The target is a CBS domain-containing protein from Actinomycetes, possibly one domain of it: MRARDMAVGYESVTVDSPALDGARLLAEHRLPGLLVLDGGTPVAILPASQLVKVIVPGYVIEDPALAAVVDERHADRLCAALAGRTVGDCLPNPAVAPPVAAPDDTALEVAALMARERSPLVAVVDTDKAGPNLLGVITASQLLHRLLAVND

The starting antibody Fv, numbered sequentially along each chain: VH: QVQLQESGPGLVKPSETLSLTCTVSGGLSSNARWSWIRQPPGKGLEWIGYITVDGTTAYNPSLKSRVTISVDTAKNQFSLNLNSVTAADTAVYYCARYVIDFRPGSTATPYFDVWGQGTPVTVSS VL: DIVMTQSPLSLPVTPGEPASMSCRSSQSLLDGNGKNYLDWYLQKPGQSPQLLIYLGSKRASGVSDRFSGSGSGTNFTLKISRVEAEDVGVYYCMQDVWRLSTFGPGTKVDIK

Modelled complex:
Amino acid sequence: MRARDMAVGYESVTVDSPALDGARLLAEHRLPGLLVLDGGTPVAILPASQLVKVIVPGYVIEDPALAAVVDERHADRLCAALAGRTVGDCLPNPAVAPPVAAPDDTALEVAALMARERSPLVAVVDTDKAGPNLLGVITASQLLHRLLAVND
Amino acid sequence: QVQLQESGPGLVKPSETLSLTCTVSGGLSSNARWSWIRQPPGKGLEWIGYITVDGTTAYNPSLKSRVTISVDTAKNQFSLNLNSVTAADTAVYYCARYVIDFRPGSTATPYFDVWGQGTPVTVSS
Amino acid sequence: DIVMTQSPLSLPVTPGEPASMSCRSSQSLLDGNGKNYLDWYLQKPGQSPQLLIYLGSKRASGVSDRFSGSGSGTNFTLKISRVEAEDVGVYYCMQDVWRLSTFGPGTKVDIK
Repeated sequence: MRARDMAVGYESVTVDSPALDGARLLAEHRLPGLLVLDGGTPVAILPASQLVKVIVPGYVIEDPALAAVVDERHADRLCAALAGRTVGDCLPNPAVAPPVAAPDDTALEVAALMARERSPLVAVVDTDKAGPNLLGVITASQLLHRLLAVND
Repeated sequence: QVQLQESGPGLVKPSETLSLTCTVSGGLSSNARWSWIRQPPGKGLEWIGYITVDGTTAYNPSLKSRVTISVDTAKNQFSLNLNSVTAADTAVYYCARYVIDFRPGSTATPYFDVWGQGTPVTVSS
Repeated sequence: DIVMTQSPLSLPVTPGEPASMSCRSSQSLLDGNGKNYLDWYLQKPGQSPQLLIYLGSKRASGVSDRFSGSGSGTNFTLKISRVEAEDVGVYYCMQDVWRLSTFGPGTKVDIK
């Protein structure tokens, strides 16, 4: 079983996408992160936890007791503040680049890469004379599913 | 083997627009940030900004009000316009490829791998 | 804005001897997965810059193993184990934590 056999289409945003569009995709599809494109080329991963960090005020993170007293409508205003920002504005600093697998890499090679790079996602990239072509993404859950199925 | 060559006028009057073009032999790949960097006389390198083949740009915040970078994929060219120049804009201007390397077994890794020869530009009345 | 500094700004060297230079950044260049987004470039006299080291410590293709990069976070070092006449030039560190590149002021290496 090879990386090209596990790669799927995956939700992505661009560096210039509205941050709210990223947040909606993460929430609606229950994704651990999004692939971030710059000029059509995957350059970073936007983790769901990073967007949560951006929309929660720092004082609430530092003092969890304040979360219990913050009005729900106040939280809605905090999410609206995200509306003026791009995905690029919300990335970790430095941003984390996606790990890369070849189409013929085995499931175990992909697993080792994912563990070494501590990433929930691996980009499968086939390189030809015109440059790299993204075939798809392998998620940690999909990889585990395929590895467990081999034992059955 | 990708090669980059800057072209444009070497002398520009103050308050006018500096316009430079970079011609890319070997083609404008999509996995690159096509970049402009300048070097004032006797000073260090200053990054100006980049464009990707689909038109995405980013600019040095200190210059972004005056800078426009554009791309012409049909001609394998990308260009720099710097408005309202002063003597402080006198420099050697380089174009460069900031490639995003997708080597399997690693992460996507960017670096400047190919530079043009540089073109001197003097801003003087 | 990330400020990059380099020391020394001028480094006179003797061929055959080791040389060392440093680069500091105002913010950590270390990502959550242990990667340092720090490059080193050499500009020889009359030439365009060329890549020496990327990701803090990895040598670019064709670069002599006399060059080594080390450091993490905010402090980085470039070493030349044995200086040769062809090593003369200005060495720039560069950060790119996200889309906005910043070069250091350079260390000028010259033969005594």

All structures and binding outcomes here are predictions from modeled complexes, not measurements.

## Variant 1

Problem: Is binding enhanced by heavy T52Q + heavy S106L + light S28K?

Solution: No, predicted binding is greatly diminished, and the starting design remains the baseline. There, heavy T52 rests against target G39, heavy S106 shares a backbone hydrogen bond with target V100, and light S28 grazes target P94. The variant cannot be placed reliably, so its contacts identify no culprit.

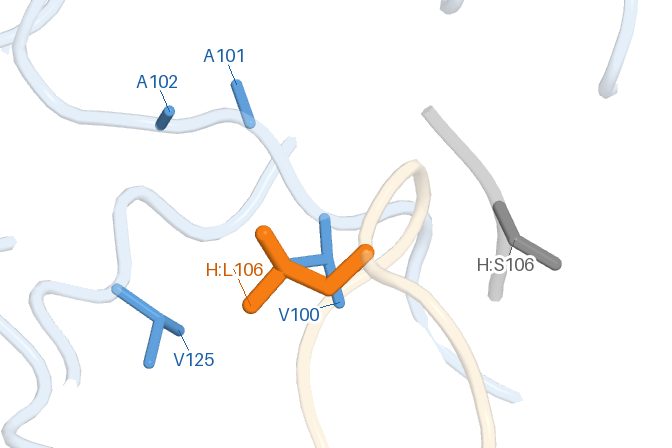
Heavy S106L is laid onto the baseline pose near target V100, A101, A102 and V125, with the old side chain gray, the new orange and the target blue. These views use one predicted model apiece and draw its polar contacts as dashes; only those that persist from model to model count as bonds in the text.

## Variant 2

Problem: Does light S28L strengthen the antibody's hold?

Solution: No, modeled binding gets far weaker, with no dependable pose. Both variants replacing this serine fare badly, though its faint contact with target P94 does not explain why.

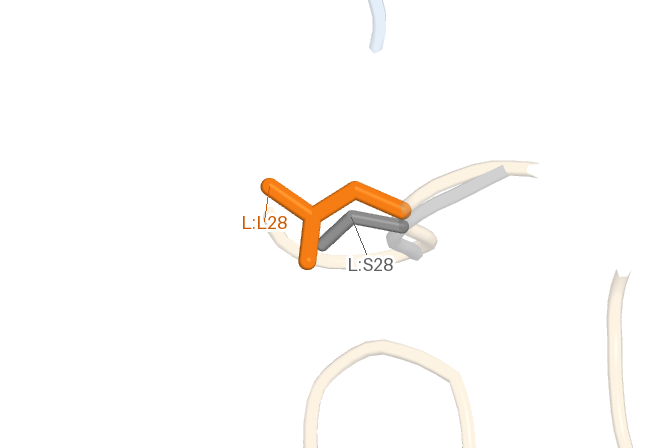
Light S28L is laid onto the baseline pose, with no target residue close enough to draw.

## Variant 3

Problem: If the baseline acquires heavy Y50K, which way does binding move?

Solution: Upward, by prediction, and the change joins the baseline. Tyrosine hydrogen-bonds to target D38, whereas lysine makes no lasting target contact. Heavy R33, however, gains a hydrogen bond to that aspartate's backbone. The benefit may be indirect, through a better-seated arginine or extra positive charge near an acidic residue.

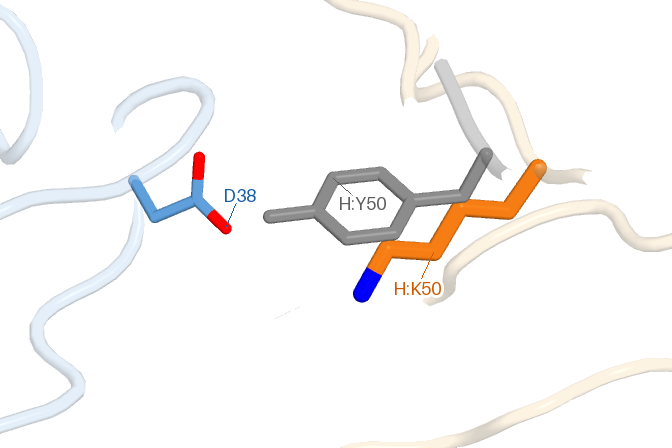
Heavy Y50K is shown with target D38.

## Variant 4

Problem: What does heavy A108P + light G32P + light V97T do to affinity?

Solution: It reduces predicted affinity. Heavy A108 shares a backbone hydrogen bond with target P98; proline, which has no amide hydrogen, loses it and lies against target A97 and V100. Light P32 presses on target V96, while light T97 only brushes target N93 and A95. Heavy T107 gains a hydrogen bond to target E117, but heavy S30 loses its bond to target T41, and heavy F102 leaves target V100 and V125. Disrupted backbone pairing may contribute, though no change is isolated.

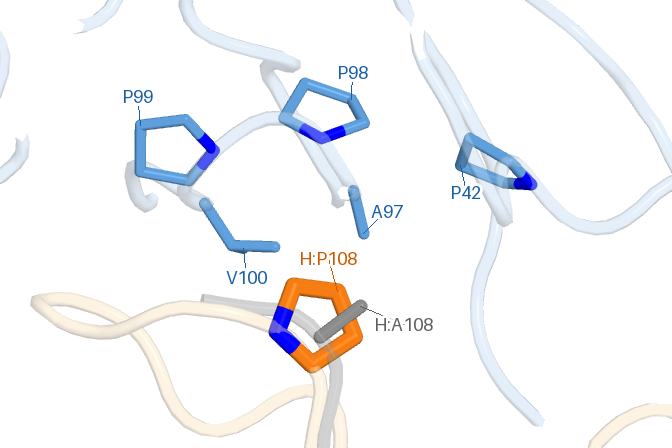
Heavy A108P is shown with target P42, A97, P98, P99 and V100.

## Variant 5

Problem: Does light W98F leave binding unchanged?

Solution: No, computed binding goes down. Phenylalanine keeps tryptophan's contacts with target V15 and L91 and adds G88, but heavy T107 loses target P99 and light N33 loses target V96. The larger ring may help seat the other loops.

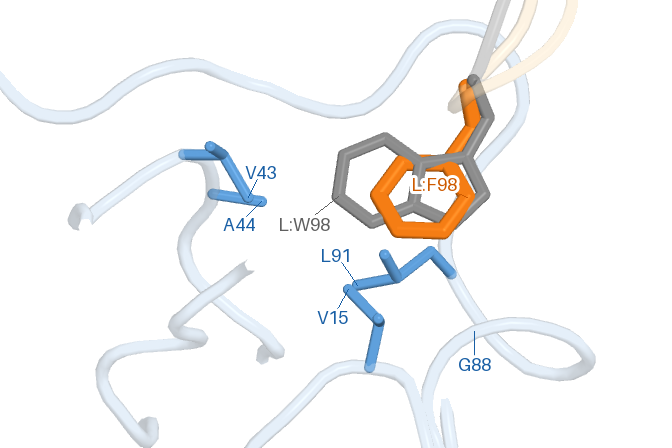
Light W98F is shown with target V15, V43, A44, G88 and L91.

## Variant 6

Problem: Does binding survive light L30V intact?

Solution: Yes, it is predicted to stay about the same, and the baseline keeps leucine. Either side chain merely skims target P94, which may explain the tolerance, although light N33 loses its contact with target V96.

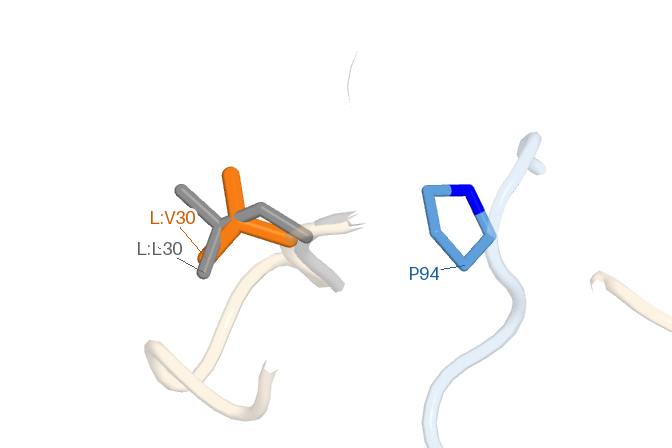
Light L30V is shown with target P94.

## Variant 7

Problem: Is binding enhanced by light G32P alone?

Solution: No, predicted binding is diminished. Glycine hardly reaches target V96, while proline sits against both P92 and V96, but light D31 loses its own contact with the latter. Proline's rigidity may distort CDR-L1, here and in variant 4.

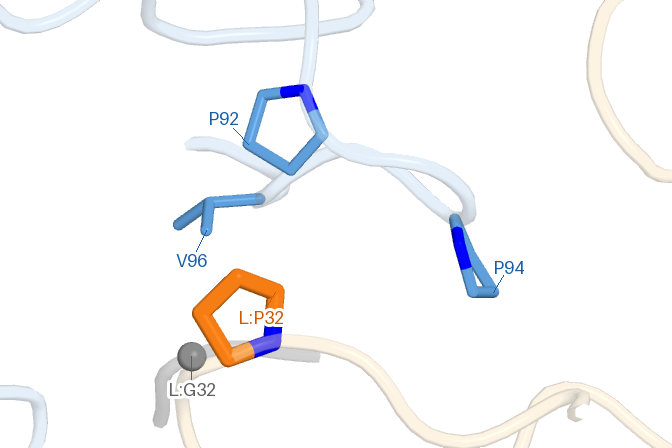
Light G32P is shown with target P92, P94 and V96.

## Variant 8

Problem: Does heavy F102L + light D96N + light V97T strengthen the antibody's hold?

Solution: Yes, modeled binding strengthens, and all three enter the baseline. Heavy L102 keeps phenylalanine's contacts with target T41, V100, V125 and P132, though not P42. Light position 96 has no lasting target contact either way. Light T97 adds a hydroxyl where valine only grazes target N93; it hydrogen-bonds there and rests against target P94. Heavy I100 and P104 gain contacts with target T41 and A101, respectively, while heavy D54 leaves target G39 and light Q27 loses its bond to target N93. No single change can claim the credit.

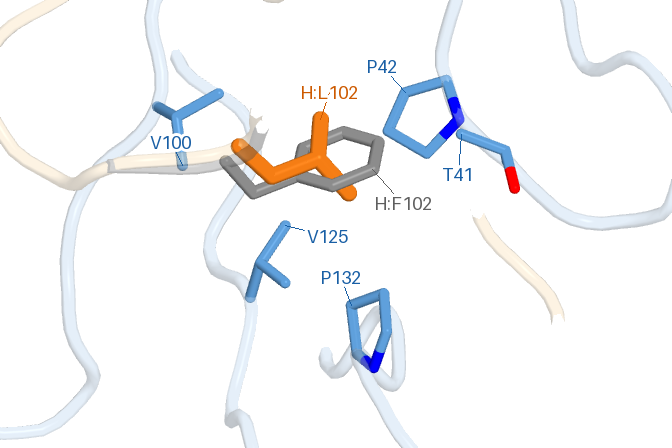
Heavy F102L is shown with target T41, P42, V100, V125 and P132.

## Variant 9

Problem: If the baseline acquires heavy L102I, which way does binding move?

Solution: Sharply downward, by prediction, with no trustworthy pose. Leucine occupies the largely hydrophobic patch of target T41, V100, V125 and P132. Isoleucine is similarly greasy but branches nearer the backbone, so shape probably matters here.

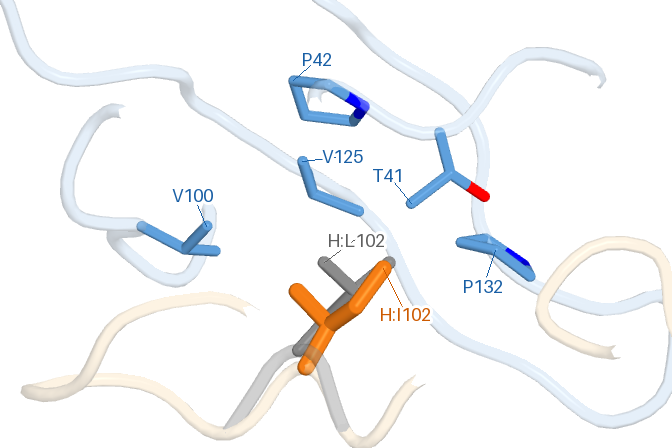
Heavy L102I is shown with target T41, P42, V100, V125 and P132.

## Variant 10

Problem: What does heavy A108T + light K35R + light T97V do to affinity?

Solution: It greatly reduces computed affinity. Heavy T108 loses alanine's backbone bond and snug fit with target P98. Light R35 preserves the salt bridge to target E117, while light V97 gives up the bond to target N93 and the contact with P94. Heavy L102, G105 and T107 also lose contacts, although heavy T52 and light Q27 regain theirs. A branched residue may crowd CDR-H3, but the three effects cannot be separated.

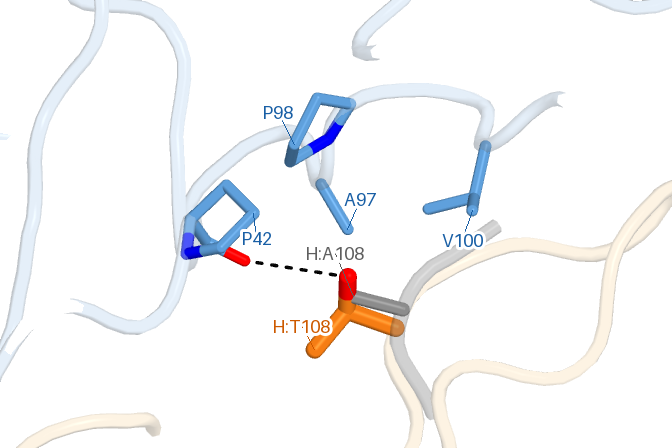
Heavy A108T is shown with target P42, A97, P98 and V100.

## Variant 11

Problem: Does heavy R103Y leave binding unchanged?

Solution: No, predicted binding falls steeply, and the modeled pose becomes unreliable. Arginine scarcely meets target V100, so direct contacts do not account for the loss.

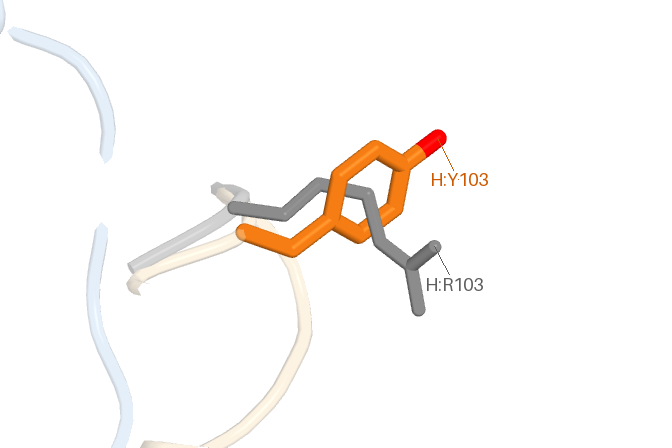
Heavy R103Y is shown, with no target residue close enough to draw.

## Variant 12

Problem: Does binding survive light D31G intact?

Solution: No, modeled binding weakens greatly. Aspartate lies against target P94 and V96, which glycine only brushes. Light N33 also loses its hydrogen bond to the backbone of target E117, and heavy T107 leaves target P98 and E117. The aspartate may brace CDR-L1 and, indirectly, CDR-H3.

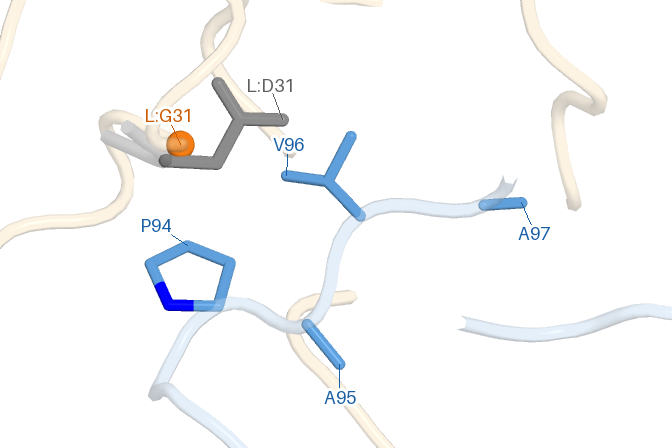
Light D31G is shown with target P94, A95, V96 and A97.

## Variant 13

Problem: Is binding enhanced by heavy N31Y + heavy R103H + heavy T107Y?

Solution: No, predicted binding is greatly diminished. In the baseline, heavy N31 meets target P132, heavy R103 grazes target V100, and heavy T107 nestles among target A97, P98, P99 and E117. Tyrosine may overfill that last site, but without a reliable pose the cause stays open, especially as variant 11 also suffers on replacing heavy R103.

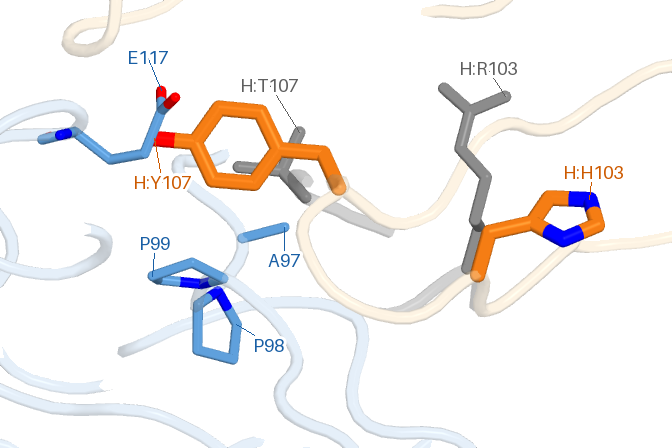
Heavy T107Y and heavy R103H are shown with target A97, P98, P99 and E117.

## Variant 14

Problem: Does heavy T52R strengthen the antibody's hold?

Solution: Yes, computed binding strengthens, and the change joins the baseline. Threonine hardly reaches target D38; arginine forms a salt bridge with it and lies along both D38 and G39. Its length and positive charge probably suit this acidic spot.

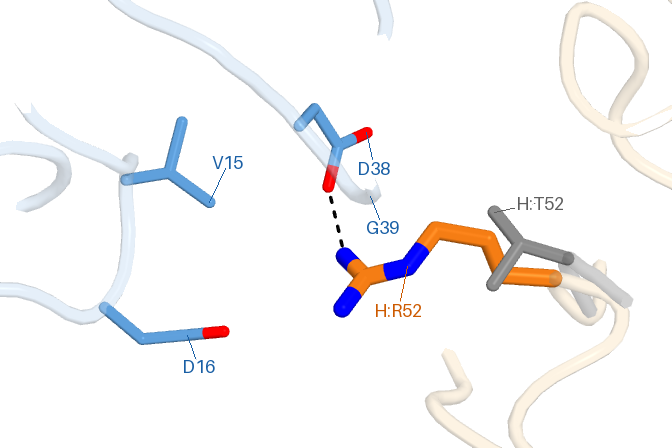
Heavy T52R is shown with target V15, D16, D38 and G39.

## Variant 15

Problem: If the baseline acquires heavy S30Q, which way does binding move?

Solution: Probably nowhere; the prediction stays about flat, and serine is retained. Both residues hydrogen-bond to target T41 through their backbone, so the side chain likely matters little.

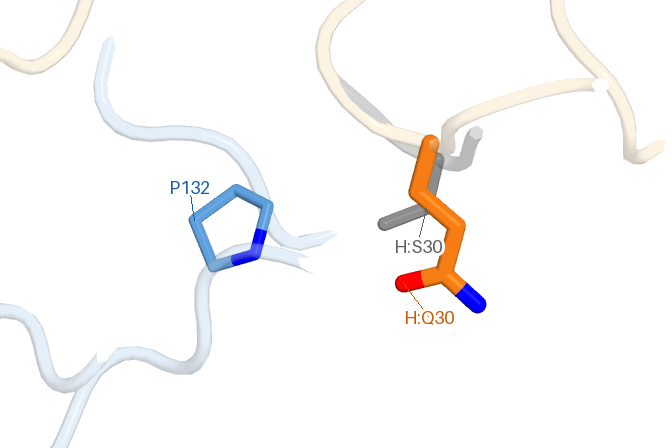
Heavy S30Q is shown with target P132.

## What the predictions favor

The best design carries heavy Y50K + heavy T52R + heavy F102L + light D96N + light V97T and is predicted to bind far better than the start.

Its sequence: VH: QVQLQESGPGLVKPSETLSLTCTVSGGLSSNARWSWIRQPPGKGLEWIGKIRVDGTTAYNPSLKSRVTISVDTAKNQFSLNLNSVTAADTAVYYCARYVIDLRPGSTATPYFDVWGQGTPVTVSS VL: DIVMTQSPLSLPVTPGEPASMSCRSSQSLLDGNGKNYLDWYLQKPGQSPQLLIYLGSKRASGVSDRFSGSGSGTNFTLKISRVEAEDVGVYYCMQNTWRLSTFGPGTKVDIK

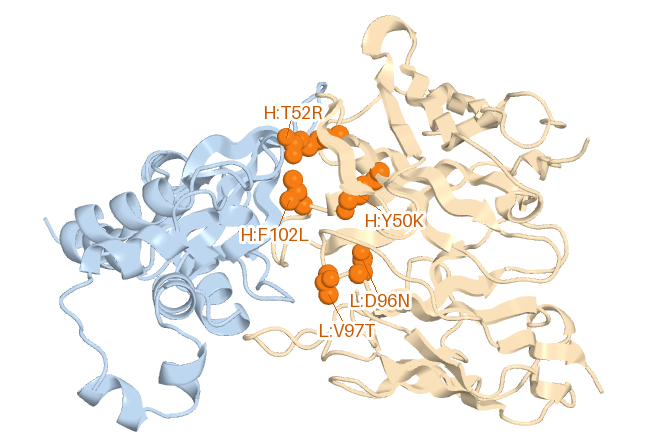
The whole final complex shows the target pale blue, the antibody pale orange and the side chains that differ from the start as orange spheres.

The predictions favor a CDR-H3 whose backbone pairs with the target's, heavy G105 and S106 with target V100, and heavy A108 with target P98. Compact residues appear to suit heavy 107 and 108, and leucine at heavy 102 fits the patch around target V100, V125 and P132.

They also favor positive charge near the target's acids: heavy R33 and R52 at target D38, lysine rather than tyrosine at heavy 50, and light K35 at target E117. The light chain further contributes D31 against target P94 and V96, the large W98 ring against target V15 and L91, and T97 beside target N93, though that threonine's own benefit is never isolated.

The predictions disfavor isoleucine at heavy 102, tyrosine at heavy 103, leucine at light 28, glycine at light 31, proline at light 32 and phenylalanine at light 98. Bulkier residues at heavy 106 to 108 also look risky, although that evidence comes only from combined changes.